# A nanobody against a Thermaceae DUF11 protein, swap by swap

The starting design was a 115-residue nanobody lying across strands and loops of a DUF11 domain-containing protein from Thermaceae. Nothing here was measured experimentally; structures and binding effects alike are computational predictions.

Target: MMKHFGWRFATGLLCLIGLALAQASSDIRLDLKAFRVVSVQEQNRTVERLEPALDAKPGQVIQYQLTALNTLTSPLRRVALVIPIPPTTAYQAQSALPLRLGDTLVVPEFSFDGGKSYGHPPLKRKLKVVENGKEVEKEVEVKPEEYTHARWIIPQMEPQQTLTLTLRVIVR

Starting nanobody: QLQLVESGGGLVQAGGSMRLSCAASRNIFNYDIGWHRQAPGKQRELVAKIGIMLTYYADSVKGRFTISRDNTKNTVYLQMNSLKVEDTAVYYCAAGEFSDPQDYWGQGTQVTVSS

A model of the two together, with the target as the first chain:
């Protein structure tokens, strides 16, 4: 039999929740998913399907999808969103998709030095080699398999806007 | 449970510099950690954020503030240069784990910029 109505307006556990009083600060929420890309024969053609990536085996293609949400009531400008490329994988050339935002096309840039610097393919690195007994620097193209990060610089994310960024890798 | 402790606040003249620190009670590698500020009578606003997959600066501080982290010390820094009176606020450190909407907050540190 109920004796106190004043304490039981809260159904369940709400009245003790100090955590419920903490304002969420997840102003930009990120979710990274990985899918195995499988080619299947359907009738007269080959189609791709995405399956959960449970086990990764050498030679499999994995599609990474980064979803970003602006949870604020105001726009966010120049948001740098990054998909790290696992060293146990190799970036599949040209698989990172540009993102269209209205009239703007956001083209991804890449790093091969752990996210310290970024550029648009083809990327170059300088190597010191010995020619004719002297040390000289030469530029060598960095292969897509050496990329460590892909980055999209988002000029503006509107309130409650969700963006999805994708790229593919091949398991080594 | 992650705990965050801010330090480095205080009084500074306009045009000056100050560095805030946010010490975490455990490894922060997988956390997105940011600085928020709240001036009297205003809503709390995101100032800067850093994580494995994210870097962000508010337009009002871009070029003047730099967020960085030192995973070996479980600490995030906010270097504030060219401070303005409008930067006066309580600064809060906040952290969220990747893909987790639950956030953790520090107690705040006061920054006062005098003219």
């Amino acid at each position: 039999m109920m004796k106190h109505f004043g304490w039981r307006f809260a159904t369940g556990l709400l009245c003790l929740i100090g955590l419920a009083l903490a304002q969420a600060s997840s102003d930009i929420r990120l979710d990274l998913k990985a899918f195995r890309v499988v080619s299947v024969q359907e009738q007269n053609r080959t189609v791709e399907r995405l399956e959960p990536a449970l086990d990764a085996k050498p030679g499999q293609v994995i599609q990474y999808q980064l979803t970003a949400l602006n949870t604020l009531t105001s726009p966010l400008r120049r948001v740098a969103l990054v998909i790290p490329i696992p060293p146990t994988t190799a970036y599949q050339a040209q698989s990172a998709l540009p993102l269209r935002l209205g009239d703007t096309l956001v083209v991804p840039e890449f790093s091969f030095d752990g996210g310290k610097s970024y550029g648009h393919p083809p990327l170059k690195r300088k190597l010191k080699v010995v020619e004719n007994g002297k040390e000289v620097e030469k530029e060598v193209e960095v292969k897509p398999e050496e990329y460590t990060h892909a980055r999209w610089i988002i000029p503006q994310m509107e309130p409650q806007q969700t963006l999805t960024l994708t790229l593919r890798v091949i398991v080594r | 449970q992650l705990q965050l402790v801010e330090s480095g606040g205080g009084l500074v003249q306009a045009g000056g510099s100050m560095r805030l620190s946010c010490a975490a009670s455990r490894n922060i590698f997988n956390y997105d950690i940011g600085w928020h500020r709240q001036a009297p009578g205003k809503q709390r606003e995101l100032v800067a954020k850093i994580g494995i997959m994210l870097t962000y600066y508010a337009d009002s501080v871009k070029g003047r503030f730099t967020i960085s982290r030192d995973n070996t010390k479980n600490t995030v820094y906010l270097q504030m240069n060219s401070l303005k009176v409008e930067d006066t606020a309580v600064y809060y450190c906040a952290a969220g784990e990747f893909s987790d909407p639950q956030d953790y907050w520090g107690q705040g540190t006061q920054v006062t910029v005098s003219s």

Numbering is sequential along each chain and follows no antibody scheme. The nanobody's CDR2 loop paired backbone to backbone with target A80 and V82, resting its side chains on a hydrophobic patch. CDR3 lay along target S25 to D31, and the binder formed salt bridges with target D27 and R77. Each variant was made from the best design so far, the parent, and compared with it.

## CDR3 and the CDR2 strand

The first swap was S to W at position 99, where serine hydrogen-bonded to target D31 and the backbone of L30. It seemed to diminish predicted affinity greatly. No reliable pose emerged, perhaps because tryptophan crowded the paired backbones.

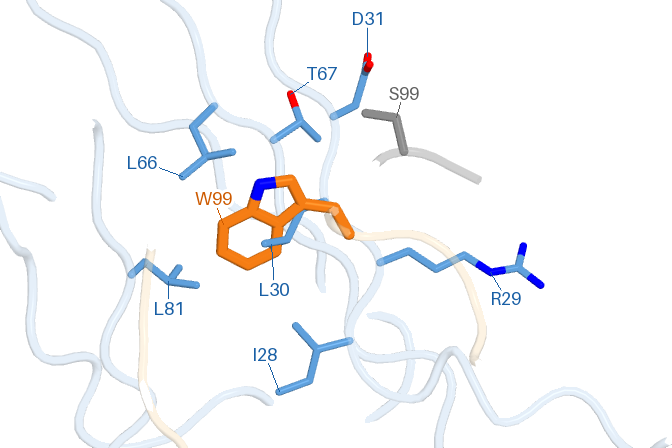
S to W at position 99, overlaid on the parent's pose near L30 and D31, with the old side chain gray, the new orange and target residues blue. In every panel, a dashed line is a polar contact in that particular model; some don't hold up in repeat predictions, and the text doesn't count them.

Next came T to R at position 55 and D to H at position 103. The threonine had paired with target A80, and the aspartate had touched target S25 and S26. Introduced into the parent, these produced a large loss in computed binding. The docking became uncertain, and either swap could have been responsible.

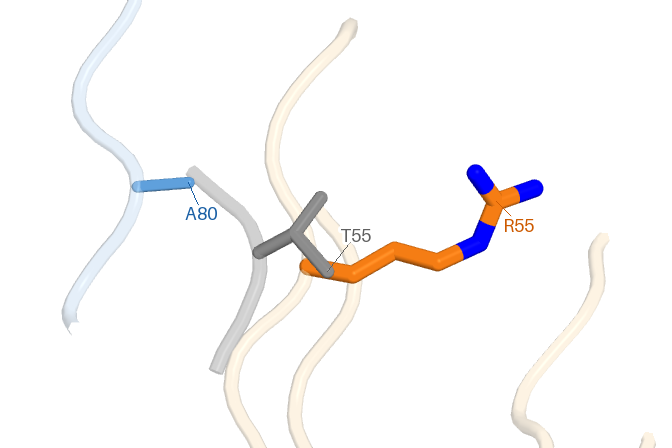
T to R at position 55, overlaid beside target A80.

The binder was then altered by M to W at position 53, again with T to R at position 55. Both old residues made backbone bonds to the target, and the methionine nestled among target L30, L32, L66, V82 and P84. The modelled grip loosened sharply, leaving no convincing pose. Added bulk may have disrupted the strand pairing.

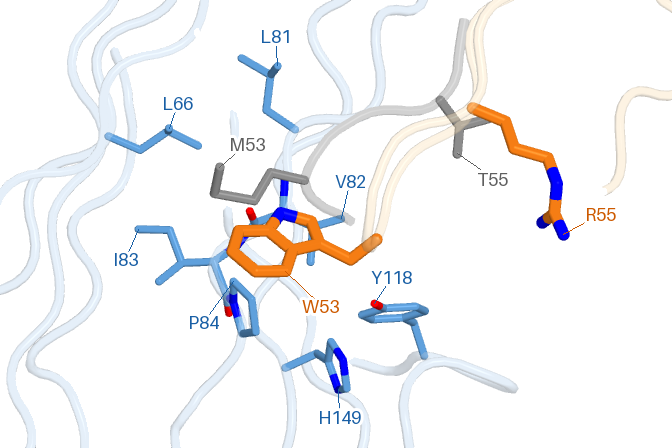
M to W at position 53 and T to R at position 55, overlaid near target L66, V82 and P84.

Another variant combined M to D at position 53, in that hydrophobic patch, with S to T at position 99, beside target L30 and D31. Introducing them was predicted to lower binding steeply. The complex was left unresolved; burying a charge is a plausible cause, though neither swap was tested alone.

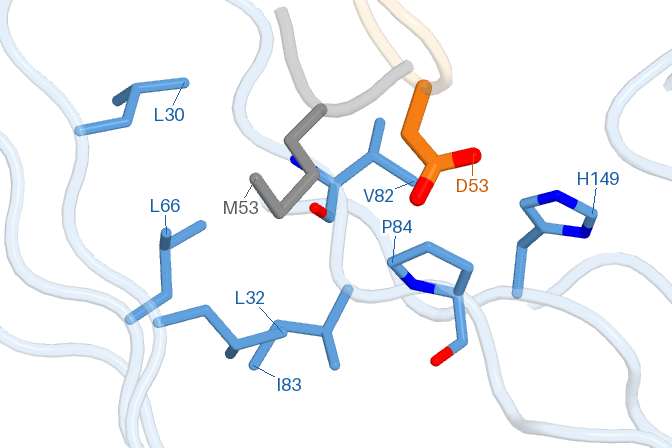
M to D at position 53, overlaid among target L32, L66 and V82.

## Along target residues 25 to 30

D to Y at position 32 came with D to T at position 103. The first aspartate grazed target L30, while the second hydrogen-bonded to the backbone of target S26. Together the swaps seemed to diminish predicted affinity severely. With no dependable pose, the cause stayed unclear.

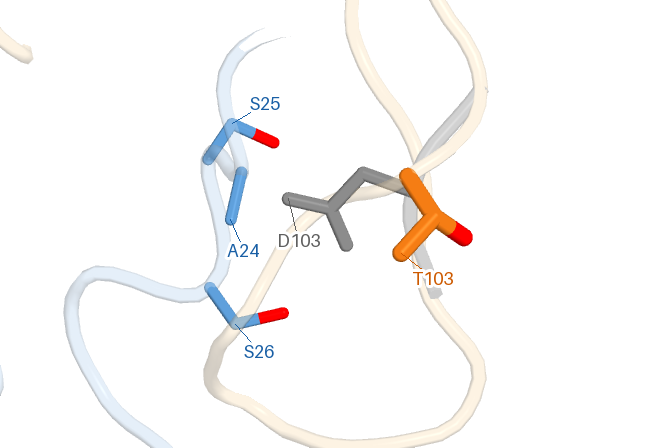
D to T at position 103, overlaid beside target S25 and S26.

K to Y at position 49 replaced the salt-bridge partner of target D27. In the parent, it produced a large loss in computed binding and no trustworthy placement. Neutral tyrosine cannot form that bridge, which suggests the charge mattered.

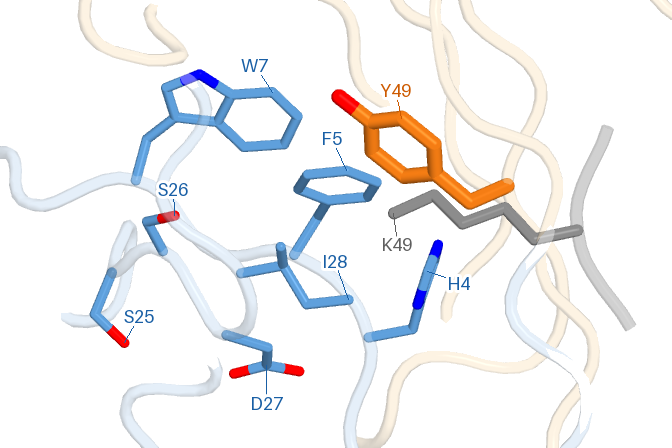
K to Y at position 49, near target S26, D27 and I28.

The binder was next altered by L to Y at position 54, where leucine leaned on target I28. Its predicted grip slackened greatly, and its placement became doubtful. A large ring with a polar tip probably suited this aliphatic surface poorly.

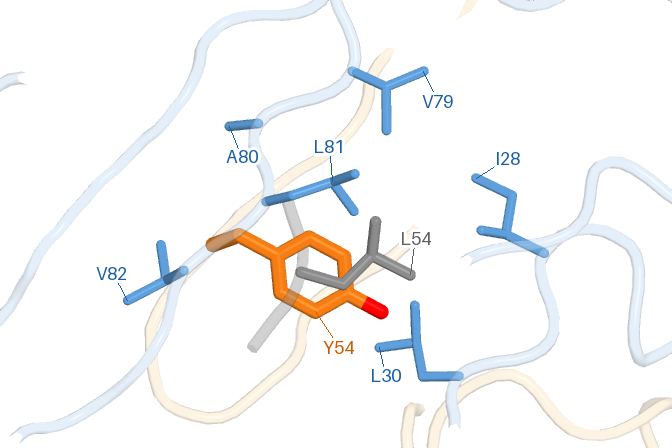
L to Y at position 54, overlaid near target I28, L30 and L81.

D to S at position 100 changed a CDR3 residue with no lasting target contact. Introducing it was predicted to raise binding greatly, and this variant became the parent. The serine only brushed target R29, while binder K49 gained packing against target D27. Removing a negative charge near target D27 and D31 may have helped, but the contacts alone do not explain so large a gain.

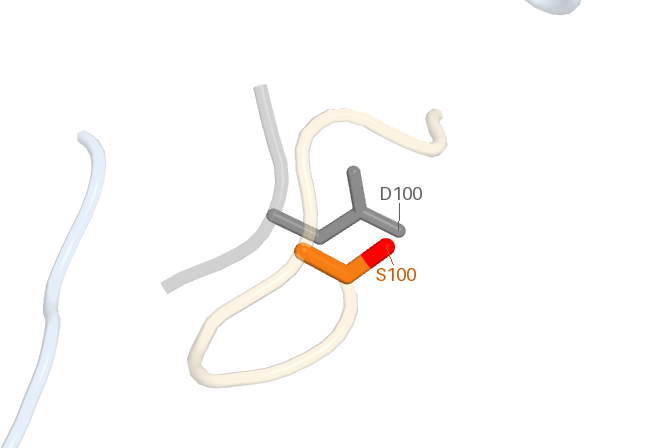
D to S at position 100, with no target residue close enough to draw.

## The hydrophobic patch and neighboring CDR3

M to F at position 53 was paired with Y to I at position 56. The methionine filled the patch around target L66, and the tyrosine rested on target L76 and V79. The pair seemed to diminish predicted affinity and was dropped. In a shifted pose, binder I56 added target I28, but F53 no longer packed against target L30, L66 or V82. A rigid ring may have fitted less well than flexible methionine.

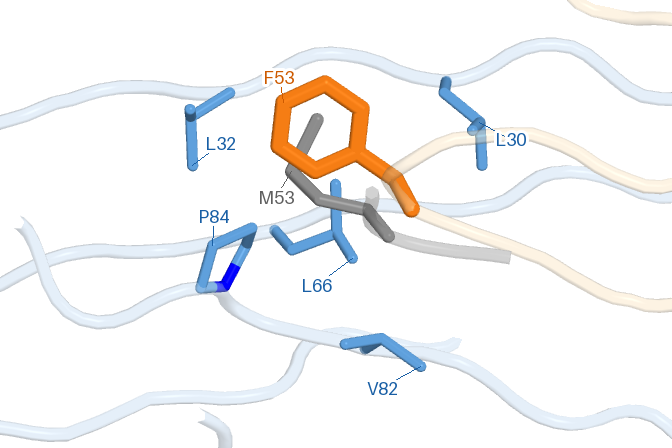
M to F at position 53, with target L32, L66, V82 and P84.

S to W at position 100 and P to W at position 101 replaced two residues that skimmed target R29. Introduced into the parent, they produced a heavy loss in modelled binding. No clear pose remained, possibly because two large rings and the missing proline reshaped the loop.

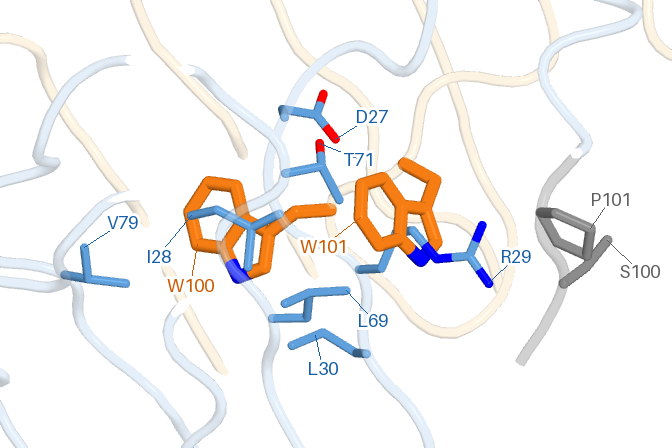
S to W at position 100 and P to W at position 101, overlaid near target R29.

The binder was altered by L to G at position 54 and Y to F at position 56, sites touching target I28 and target L76 and V79, respectively. Its computed grip loosened drastically, without a settled pose. Losing the leucine side chain seems a likelier cause than losing a hydroxyl, though the two were not separated.

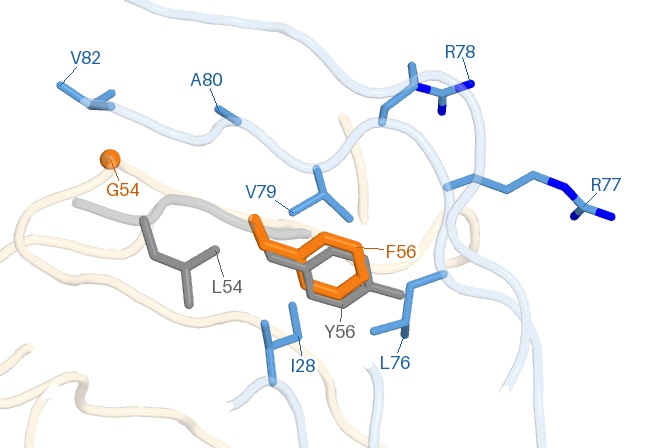
L to G at position 54 and Y to F at position 56, overlaid near target I28, L76 and V79.

G to S at position 96 added a side chain where glycine had no steady target partner. Introducing it was expected to raise binding, and it was carried forward. The serine hydrogen-bonded to target S26, apparently reaching this polar neighbor without crowding it.

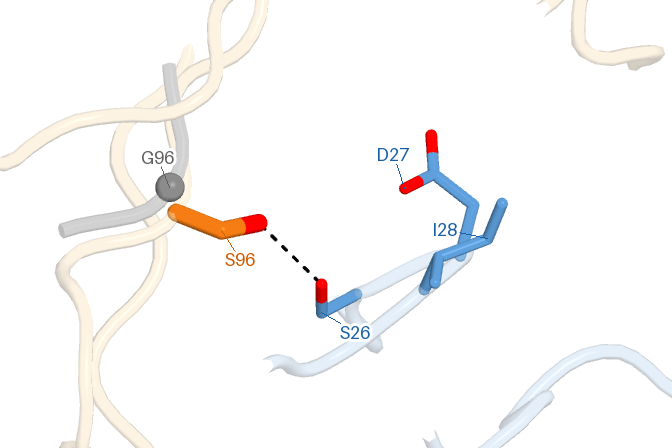
G to S at position 96, beside target S26 and D27.

Then came S to Q at position 96, replacing that partner of target S26, with M to V at position 53, where methionine touched target L32, L66, V82 and P84. These seemed to diminish predicted affinity sharply, and no credible complex formed. Valine may have been too short, glutamine too long, or both.

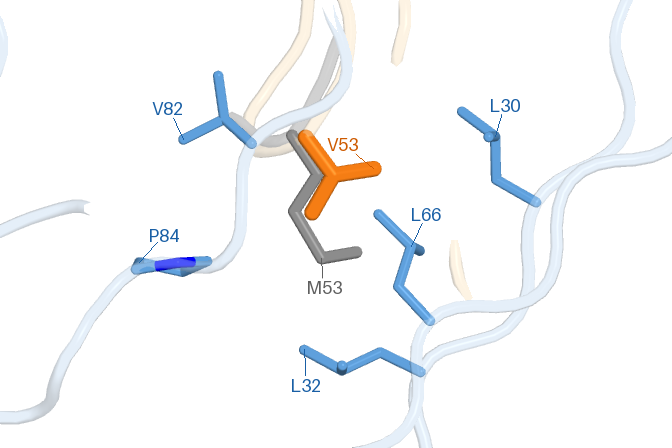
M to V at position 53, with target L32, L66, V82 and P84.

## Around target I28 and L30

L to T at position 54 changed only the residue resting on target I28. Placed in the parent, it produced a large loss in computed binding. The pose was indeterminate; smaller, more polar threonine probably covered the hydrophobic surface poorly.

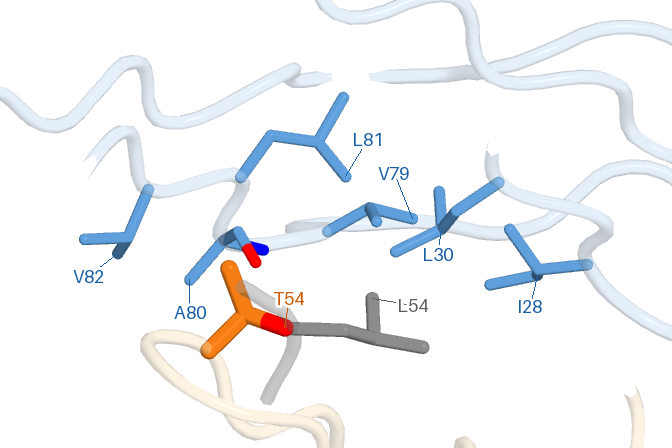
L to T at position 54, overlaid near target I28, L30 and L81.

The binder was altered by D to E at position 32, which lightly touched target L30, and S to Y at position 99, which hydrogen-bonded to target L30 and D31. Its predicted grip was greatly loosened. The pose shifted, with binder E32 against target L30 and binder Y99 against target L32. This packing apparently could not make up for the lost hydrogen bonds.

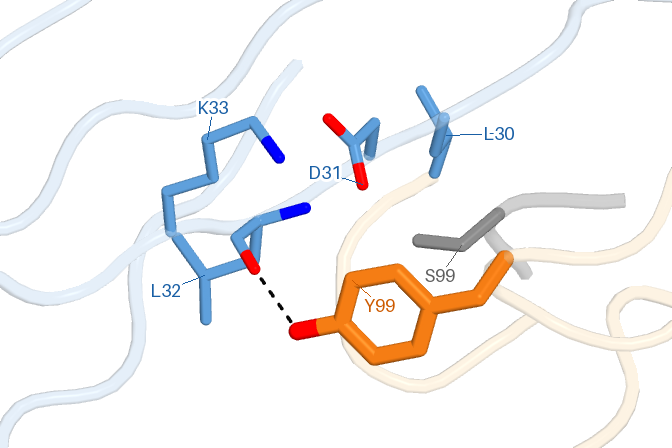
S to Y at position 99, near target L30, D31 and L32.

L to I at position 54 came with Y to V at position 56. The leucine had touched target I28, and the tyrosine target L76 and V79. Introducing both was predicted to raise binding, making a new parent. Binder I54 reached target I28, L30 and L81, while V56 kept the tyrosine's partners. As the pose shifted, binder Y57 and D59 gained backbone bonds to target R77 and P75, respectively. Binder K62 moved clear of like-charged target R78, although binder S99 lost its backbone bond and K49 some packing. The two branched side chains may together have let CDR2 settle closer.

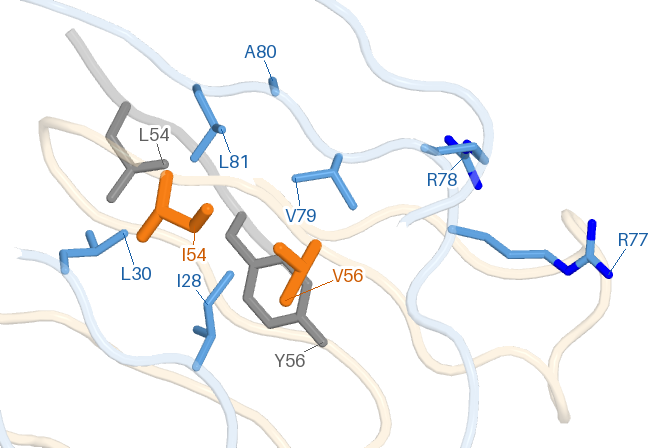
L to I at position 54 and Y to V at position 56, near target I28, L30, V79 and L81.

## The whole interface

That variant was the best overall, with predicted binding far above the start. It carried L to I at position 54, Y to V at position 56, G to S at position 96 and D to S at position 100.

Final nanobody: QLQLVESGGGLVQAGGSMRLSCAASRNIFNYDIGWHRQAPGKQRELVAKIGIMITVYADSVKGRFTISRDNTKNTVYLQMNSLKVEDTAVYYCAASEFSSPQDYWGQGTQVTVSS

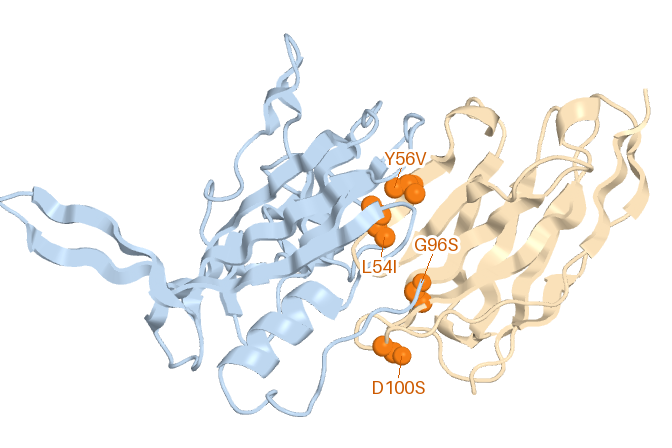
The final complex, with the target pale blue, the binder pale orange and side chains that differ from the start as orange spheres.

The predictions favored a CDR2 that pairs its backbone with the target through positions 53, 55 and 57 and covers the hydrophobic patch with nonaromatic side chains: flexible methionine at 53, and isoleucine at 54 together with valine at 56. Binder K49 and D59 flanked this core with salt bridges to target D27 and R77. In CDR3 they favored small polar residues, with serine at 96 and 100, and every variant that replaced serine at 99 fared far worse.

They argued against giving up the positive charge at 49, putting polar or very small residues at 53 or 54, and placing bulky aromatics at 53, 54 or 99 to 101, although much of that evidence came from paired swaps.